# Substitutions in a nanobody against a HicB-like antitoxin

This site asks a binder to cover greasy side chains without clashing with the charges around them. The target, a HicB-like antitoxin domain-containing protein from the SAR202 cluster, presents a helix that mixes valine, methionine and isoleucine with glutamates and a lysine, next to a partly hydrophobic loop. Every structure and binding effect described here is predicted by computation, not measured.

Target sequence: MKTYVFRVELEPDEEGWRAFYPPLESVGASTWGSTQGKALNNIQEVLSMIMEEKADANQPMPPEESVTVSEGTFVAVTL

Starting nanobody (VHH): QVQLVESGGGLVQAGGSLRLSCAASGRTESILITGWFRQAPGKERDIVAAISRSGRRTYYADSVKGRFTISRDNAKNTVYLQMNSLKPEDTAVYYCNAVTDDTVERDRGGSWGQGTQVTVSS

The predicted pose of the binder on its target:
């Protein structure tokens, strides 16, 4: 079991929230939710799909992150 | 490189159905996820649905769950979006795009195609 941590961004959008992962925003790693929590859950789900497919294809994986991060909004994907 | 071409849009009455197609060519083996996105005038481009290369995982935006179905046909390198129970608020230009194994460091913006217009009248 390995856990990967992604730094995501949140911003207000049309009476809700948009959550996105900047390195992949231009190809659609950007989701919406009516609350911050829903937006974060949605971006986590999309990032989970990407990471699972990379693992299934035996692609190189980013380093498993430690929990030592100081600022920002983060989501975790556990494979 | 991967090229993606959208088709299947049109004008339909509320409650109707359409099926969109996203045909892929080029280095299609590099695709990890194919997604459908939509953009209404003056709004951000939003993800609608996504499907993994294997077809085993799917994602749907809350606004379309239960009404839209994403699927793929590997023999044709094509991803479909079946849109049922269409509403006027589904009116937008629909785009497909793909996350590939090298997307993060090579994205220069502007790889999106022209899209396919979906217009739902009341």
């Amino acid at each position: 079991m390995k856990t990967y941590v992604f730094r995501v961004e949140l911003e207000p959008d049309e009476e809700g929230w948009r959550a996105f992962y900047p390195p992949l925003e231009s190809v659609g790693a950007s989701t919406w939710g009516s609350t911050q929590g829903k937006a974060l859950n949605n971006i986590q789900e999309v990032l989970s799909m990407i990471m699972e497919e990379k693992a299934d294809a035996n692609q190189p994986m980013p380093p498993e992150e430690s929990v030592t991060v100081s600022e920002g909004t983060f989501v975790a994907v556990t494979l | 490189q991967v090229q993606l071409v959208e088709s299947g849009g049109g004008l339909v009455q509320a409650g109707g159905s359409l099926r969109l197609s996203c045909a892929a060519s080029g280095r299609t083996e590099s695709i990890l996820i194919t997604g459908w996105f939509r953009q209404a005038p003056g709004k951000e481009r939003d993800i609608v649905a996504a499907i993994s290369r294997s077809g085993r995982r799917t994602y749907y935006a809350d606004s379309v769950k239960g009404r839209f179905t994403i699927s793929r046909d590997n023999a044709k390198n094509t991803v479909y979006l079946q849109m049922n129970s269409l509403k006027p608020e589904d009116t937008a230009v629909y785009y497909c795009n793909a996350v590939t194994d090298d997307t993060v460091e090579r994205d220069r913006g502007g790889s999106w195609g022209q899209g396919t217009q979906v217009t739902v009248s009341s």

Numbering is sequential along each chain, not by an antibody scheme. The nanobody's CDR1 and CDR2 lie against the helix, while CDR3 reaches the loop. All substitutions are in the binder, and each variant is compared with its parent, the best design so far.

## Tyr59Leu

Carrying Tyr59Leu, the predicted complex appears less stable than the parent's. Tyr59, in CDR2, rests against target Asn42, Glu45 and Val46. With leucine, the binder has no reliable pose. A shorter, purely aliphatic side chain probably cannot cover this partly polar stretch of helix as the phenol ring does.

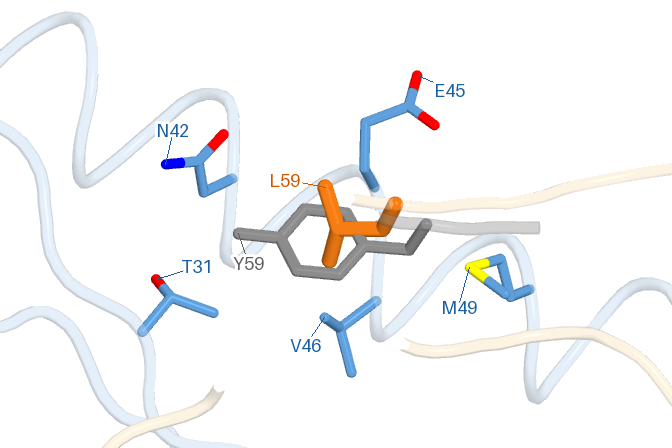
Tyr59Leu near target Asn42, Glu45 and Val46, with the old side chain gray, the new one orange and target residues blue. Dashes in these pictures mark polar contacts in a single prediction; a bond that most other predictions lack is treated as absent in the text.

## Ala50Trp, Ser52Tyr and Tyr59His

If Ala50Trp, Ser52Tyr and Tyr59His were made together, predicted binding would be severely compromised. In CDR2, binder Ala50 and Ser52 only graze target Met49, the serine also brushing Glu53. Large rings may crowd this space while histidine shrinks the cover Tyr59 gives the helix. The pose is uncertain, and no single substitution can be blamed.

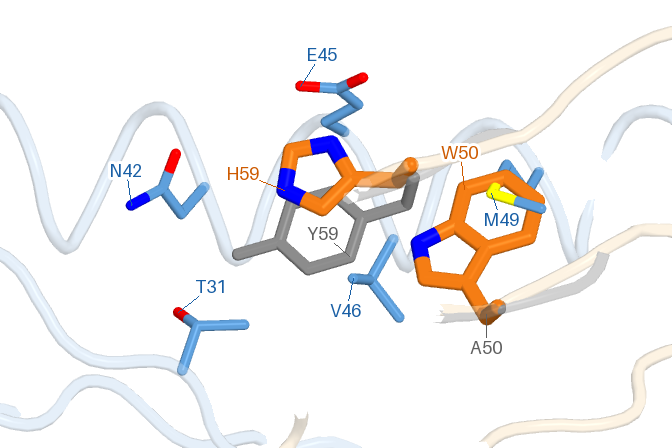
Tyr59His and Ala50Trp laid onto the parent's pose, near target Glu45, Val46 and Met49.

## Asn97Gly

The predicted effect of Asn97Gly on binding is essentially null. Asn97, at the base of CDR3, skims target Ser26 and Val27, and glycine keeps no consistent contact. Elsewhere, binder Ser52 and Ser54 engage target Glu53 as binder Arg53 lets go, and binder Asp101 hydrogen-bonds to target Gln59. The asparagine seems dispensable here, and the parent stays.

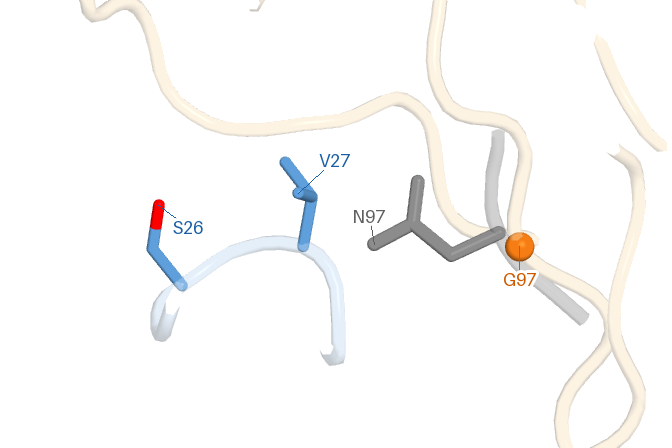
Asn97Gly beside target Ser26 and Val27.

## Val99Gln

For Val99Gln, the predicted call is reduced binding. Val99, in CDR3, sits against target Val27 and Ile50, where loop meets helix. Glutamine leaves the binder without a dependable placement, plausibly because its amide would give up water in a hydrocarbon patch that offers little hydrogen bonding in return.

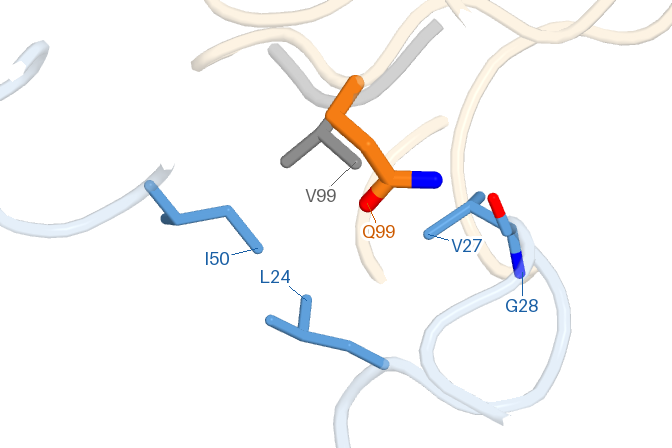
Val99Gln laid onto the parent's pose, near target Val27 and Ile50.

## Ala98Trp

Ala98Trp seems binding-neutral in the model. Despite its bulk, tryptophan at this CDR3 position is as marginal to target Val27 as alanine. Binder Arg57 gains salt bridges to target Glu53 and Asp56, while binder Lys43 and Arg53 lose packing. The ring apparently adds little to the interface and is not kept.

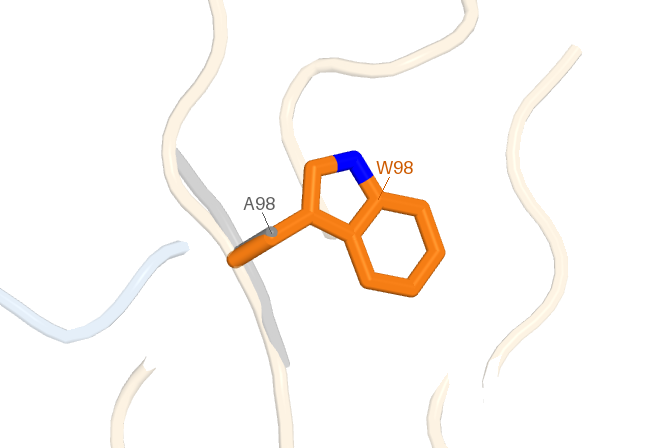
Ala98Trp, with no target residue close enough to be drawn.

## Leu32His

With Leu32His, the modelled complex looks less stable than the parent's. Leu32, in CDR1, leans on target Glu53 and Lys54, whose charged tips sit on hydrocarbon stems. The histidine variant cannot be placed with confidence. A flat, polar ring may fit those stems less well than a branched aliphatic group.

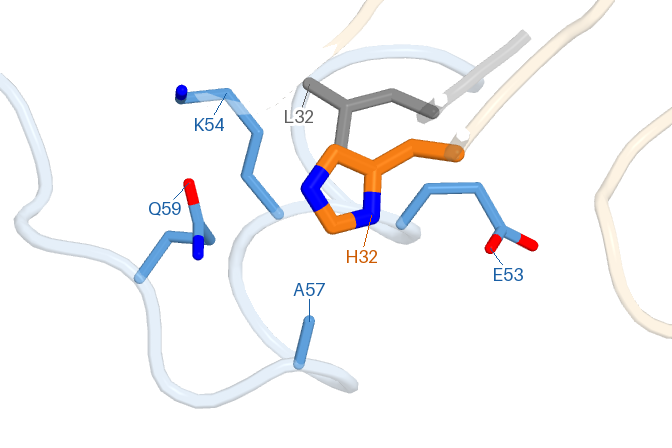
Leu32His near target Glu53, Lys54, Ala57 and Gln59.

## Tyr59Glu

Tyr59Glu would probably compromise binding severely, according to the prediction. It removes the ring lying on target Asn42, Glu45 and Val46, and no trustworthy pose remains. Like leucine, glutamate gives up aromatic surface, but it also brings a negative charge toward Glu45, which could explain the larger loss.

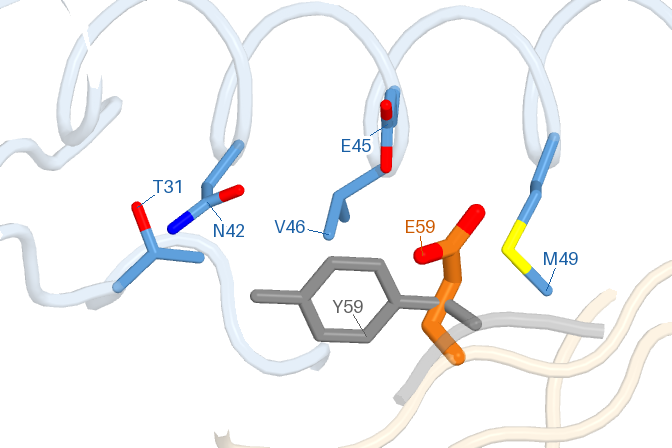
Tyr59Glu near target Asn42, Glu45 and Val46.

## Asn97Arg

The computed effect of Asn97Arg is unfavorable. Asparagine only brushes target Ser26 and Val27, yet arginine leaves the binder's placement unresolved. Since glycine is tolerated, the likely trouble is the added bulk or charge beside the target loop, more than the missing amide.

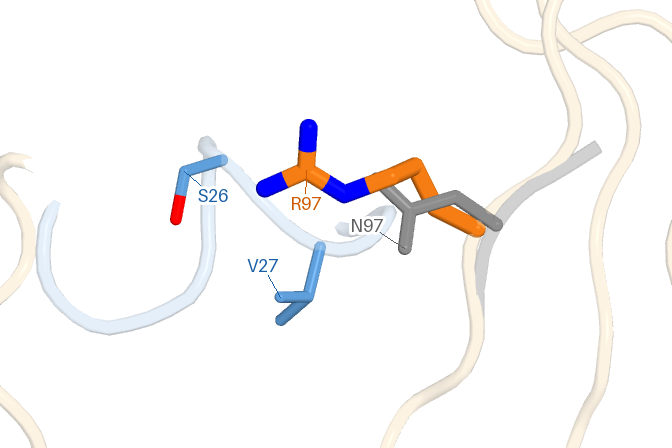
Asn97Arg beside target Ser26 and Val27.

## Ser52Thr

The prediction for Ser52Thr is enhanced binding. Where serine grazes target Met49 and Glu53, threonine nestles against both. Binder Ser54 also gains a hydrogen bond to target Glu53, Tyr59 reaches target Met49, and framework Asp46 forms a salt bridge with target Arg18. The extra methyl group probably fills a small gap while preserving the hydroxyl. This variant becomes the parent.

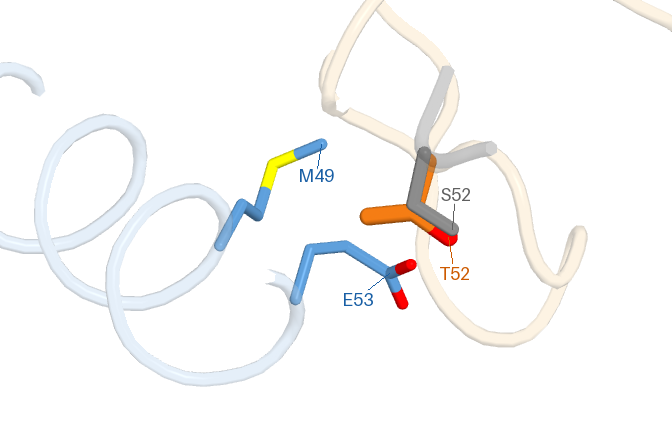
Ser52Thr against target Met49 and Glu53.

## Ile33Met

Ile33Met seems to help binding in the model. Both side chains at this CDR1 position contact target Met49 and Ile50, and binder Arg56 gains a salt bridge to target Glu53. Flexible, unbranched methionine may conform better to the hydrophobic helix face, though its unchanged partners leave that unproven. The parent now carries Thr52 and Met33.

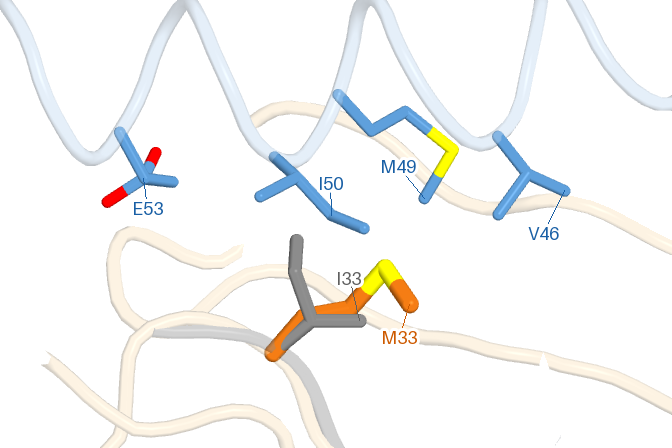
Ile33Met near target Val46, Met49, Ile50 and Glu53.

## Leu32Asp, Met33Ala and Ser54His

Carrying Leu32Asp, Met33Ala and Ser54His, the predicted complex appears far less stable than the parent's, and its pose is unreliable. Aspartate puts an acid near target Glu53, alanine withdraws hydrophobic cover from target Met49 and Ile50, and histidine replaces the serine that hydrogen-bonds to Glu53. Any of these could contribute.

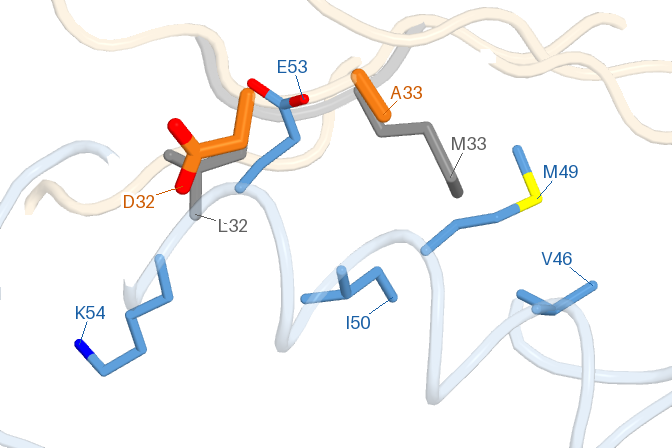
Leu32Asp and Met33Ala laid onto the parent's pose, near target Met49, Ile50, Glu53 and Lys54.

## Val99Ile

If Val99Ile were made, predicted binding would be largely untouched. In this parent, valine contacts target Ile50, and isoleucine reaches Val27 as well. Binder Ser54 adds a backbone hydrogen bond to target Glu53, but the salt bridge to target Arg18 disappears. Given the glutamine result, nonpolar character seems to matter more than exact size. Valine stays.

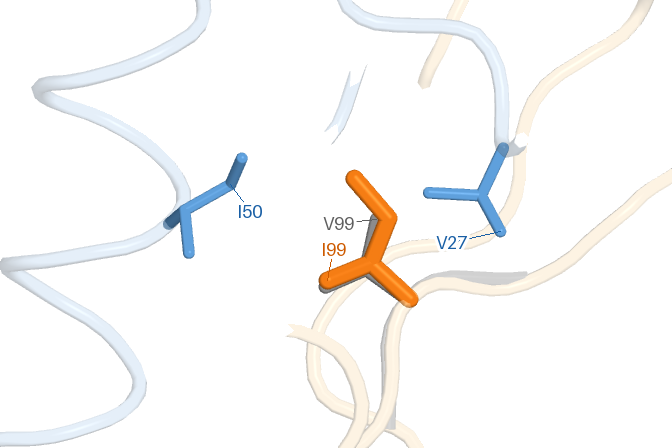
Val99Ile beside target Val27 and Ile50.

## Leu32Phe

Leu32Phe has an unfavorable predicted effect on binding. Phenylalanine keeps leucine's contacts with target Glu53 and Lys54 and extends to Gln59, so the contacts do not explain the loss. Together with histidine, it suggests that rings suit this spot poorly, whether polar or not.

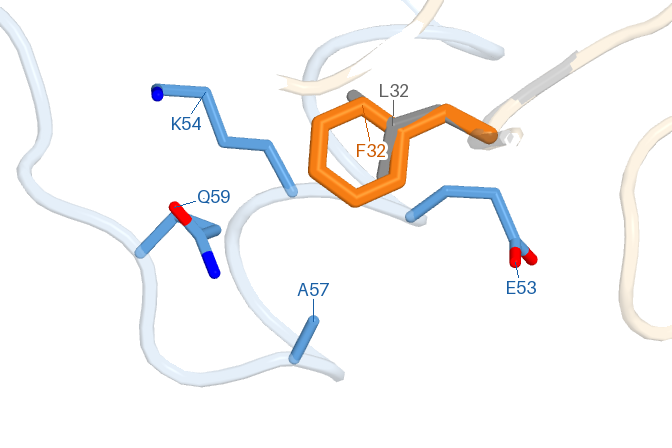
Leu32Phe near target Glu53, Lys54 and Gln59.

## Thr103Asp

The predicted call on Thr103Asp is no appreciable change in binding. Threonine, in CDR3, lies against target Leu24 and Val27, whereas aspartate makes only glancing contact. Binder Ser54 gains a backbone hydrogen bond to target Glu53. This position may be exposed enough for a carboxylate to stay hydrated. The parent is unchanged.

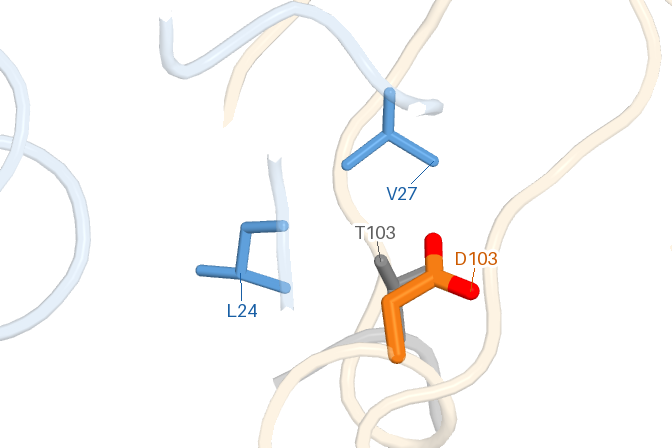
Thr103Asp near target Leu24 and Val27.

## Ile51Asn, Arg53Glu and Arg57His

Together, Ile51Asn, Arg53Glu and Arg57His seem to hurt modelled binding. In CDR2, binder Arg53 forms a salt bridge with target Glu53, which the new glutamate hardly reaches. His57 keeps arginine's packing against target Met49 and Glu52, but trades the Glu52 salt bridge for a hydrogen bond and loses the bond to target Ser48. Binder position 51 stays peripheral. Losing positive charge opposite an acidic helix is a plausible cause, though no substitution is isolated.

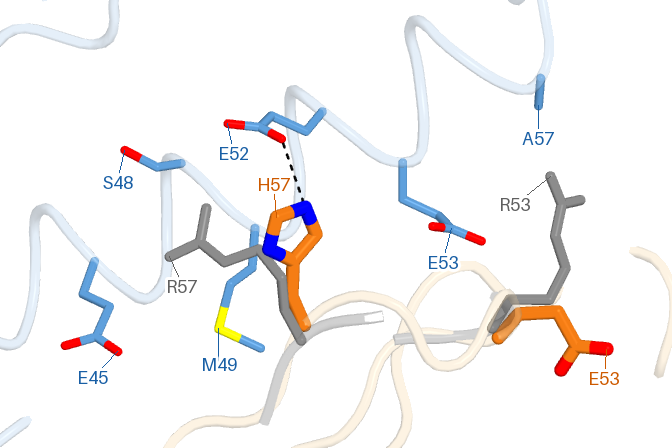
Arg57His and Arg53Glu near target Ser48, Met49, Glu52 and Glu53.

## Leu32Lys, Thr52Ser and Asp101Glu

With Leu32Lys, Thr52Ser and Asp101Glu, the computed complex appears much less stable and has no well-defined pose. Lysine brings a positive charge toward target Lys54, serine gives up the methyl group beside target Met49, and glutamate lengthens the CDR3 side chain touching target Gln59. Reversing the helpful Ser52Thr probably costs something, but the shares cannot be separated.

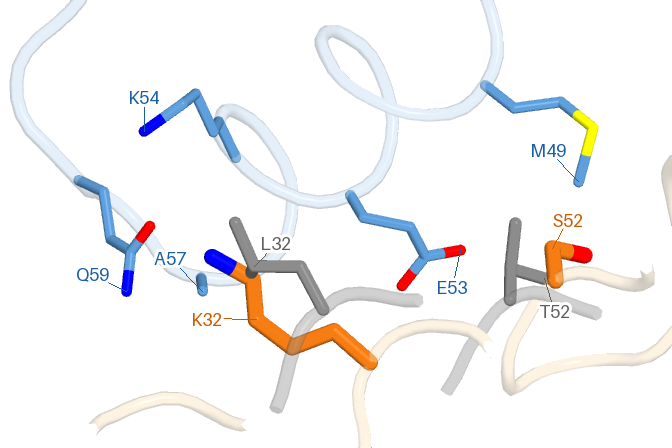
Leu32Lys and Thr52Ser laid onto the parent's pose, near target Met49, Glu53 and Lys54.

## Asp101His, Thr103Asp and Asp107Pro

If Asp101His, Thr103Asp and Asp107Pro were all made in CDR3, predicted binding would improve. His101 keeps aspartate's contact with target Gln59, and also lies against target Lys54 and hydrogen-bonds to it. Asp103 retains contact with target Val27 but not Leu24. Pro107, like the aspartate before it, touches target Pro23 and may stiffen the loop.

Elsewhere, binder Met33 reaches target Val46, while the salt bridge from binder Asp46 to target Arg18 and the hydrogen bond from binder Trp112 to target Ser26 are lost. Thr103Asp alone is neutral, so the gain probably involves one or both of the other substitutions. All three are kept.

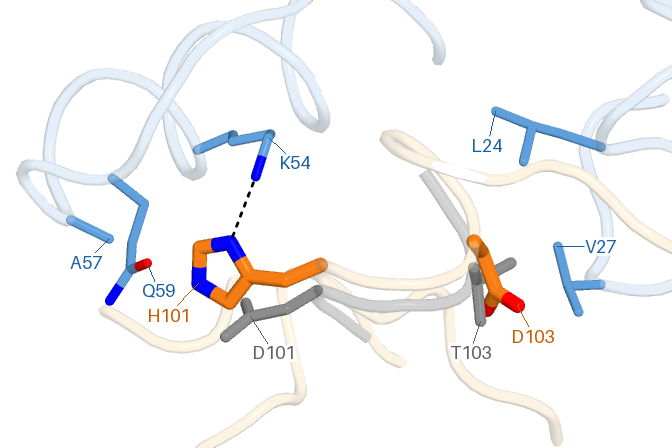
Asp101His and Thr103Asp near target Val27, Lys54 and Gln59.

## The resulting design

The best design overall carries Ile33Met, Ser52Thr, Asp101His, Thr103Asp and Asp107Pro. Its predicted binding is far better than the starting nanobody's, and its interface is modelled with confidence.

Final sequence: QVQLVESGGGLVQAGGSLRLSCAASGRTESILMTGWFRQAPGKERDIVAAITRSGRRTYYADSVKGRFTISRDNAKNTVYLQMNSLKPEDTAVYYCNAVTHDDVERPRGGSWGQGTQVTVSS

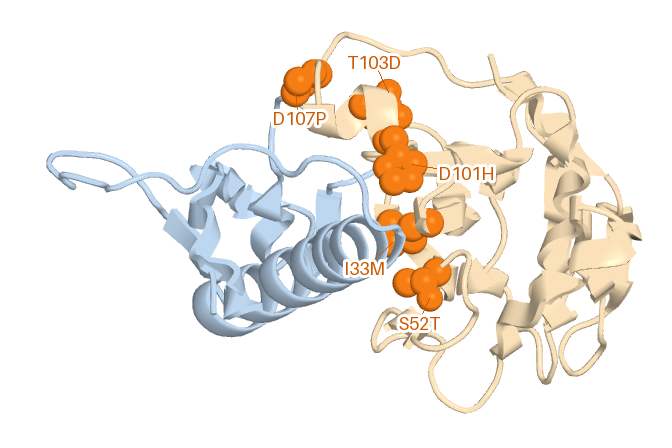
The whole final complex, with the target pale blue, the binder pale orange and side chains that differ from the start as orange spheres.

## What this target wants from a binder

The predictions favor close-fitting nonpolar cover for target Val27, Val46, Met49 and Ile50. On the binder, that means methionine at 33, threonine at 52, and valine or isoleucine at 99. Tyrosine at 59 and leucine at 32 flank this patch, and both outperform every single replacement tried.

Around that core, the favored design meets the acidic helix with binder Arg57 at target Glu52, Arg56 at target Asp56, and Arg53 and Ser54 at target Glu53. Its CDR3 offers His101 and Glu105 to target Lys54, and Pro107 to target Pro23. These assignments rest on modelled contacts and grouped substitutions, so they are less certain.

The predictions argue against glutamine at binder position 99, rings at 32, leucine or especially an acid at 59, arginine at 97, and probably removal of the CDR2 arginines. Positions 98 and 103 tolerate the changes tried, but gain nothing from them alone.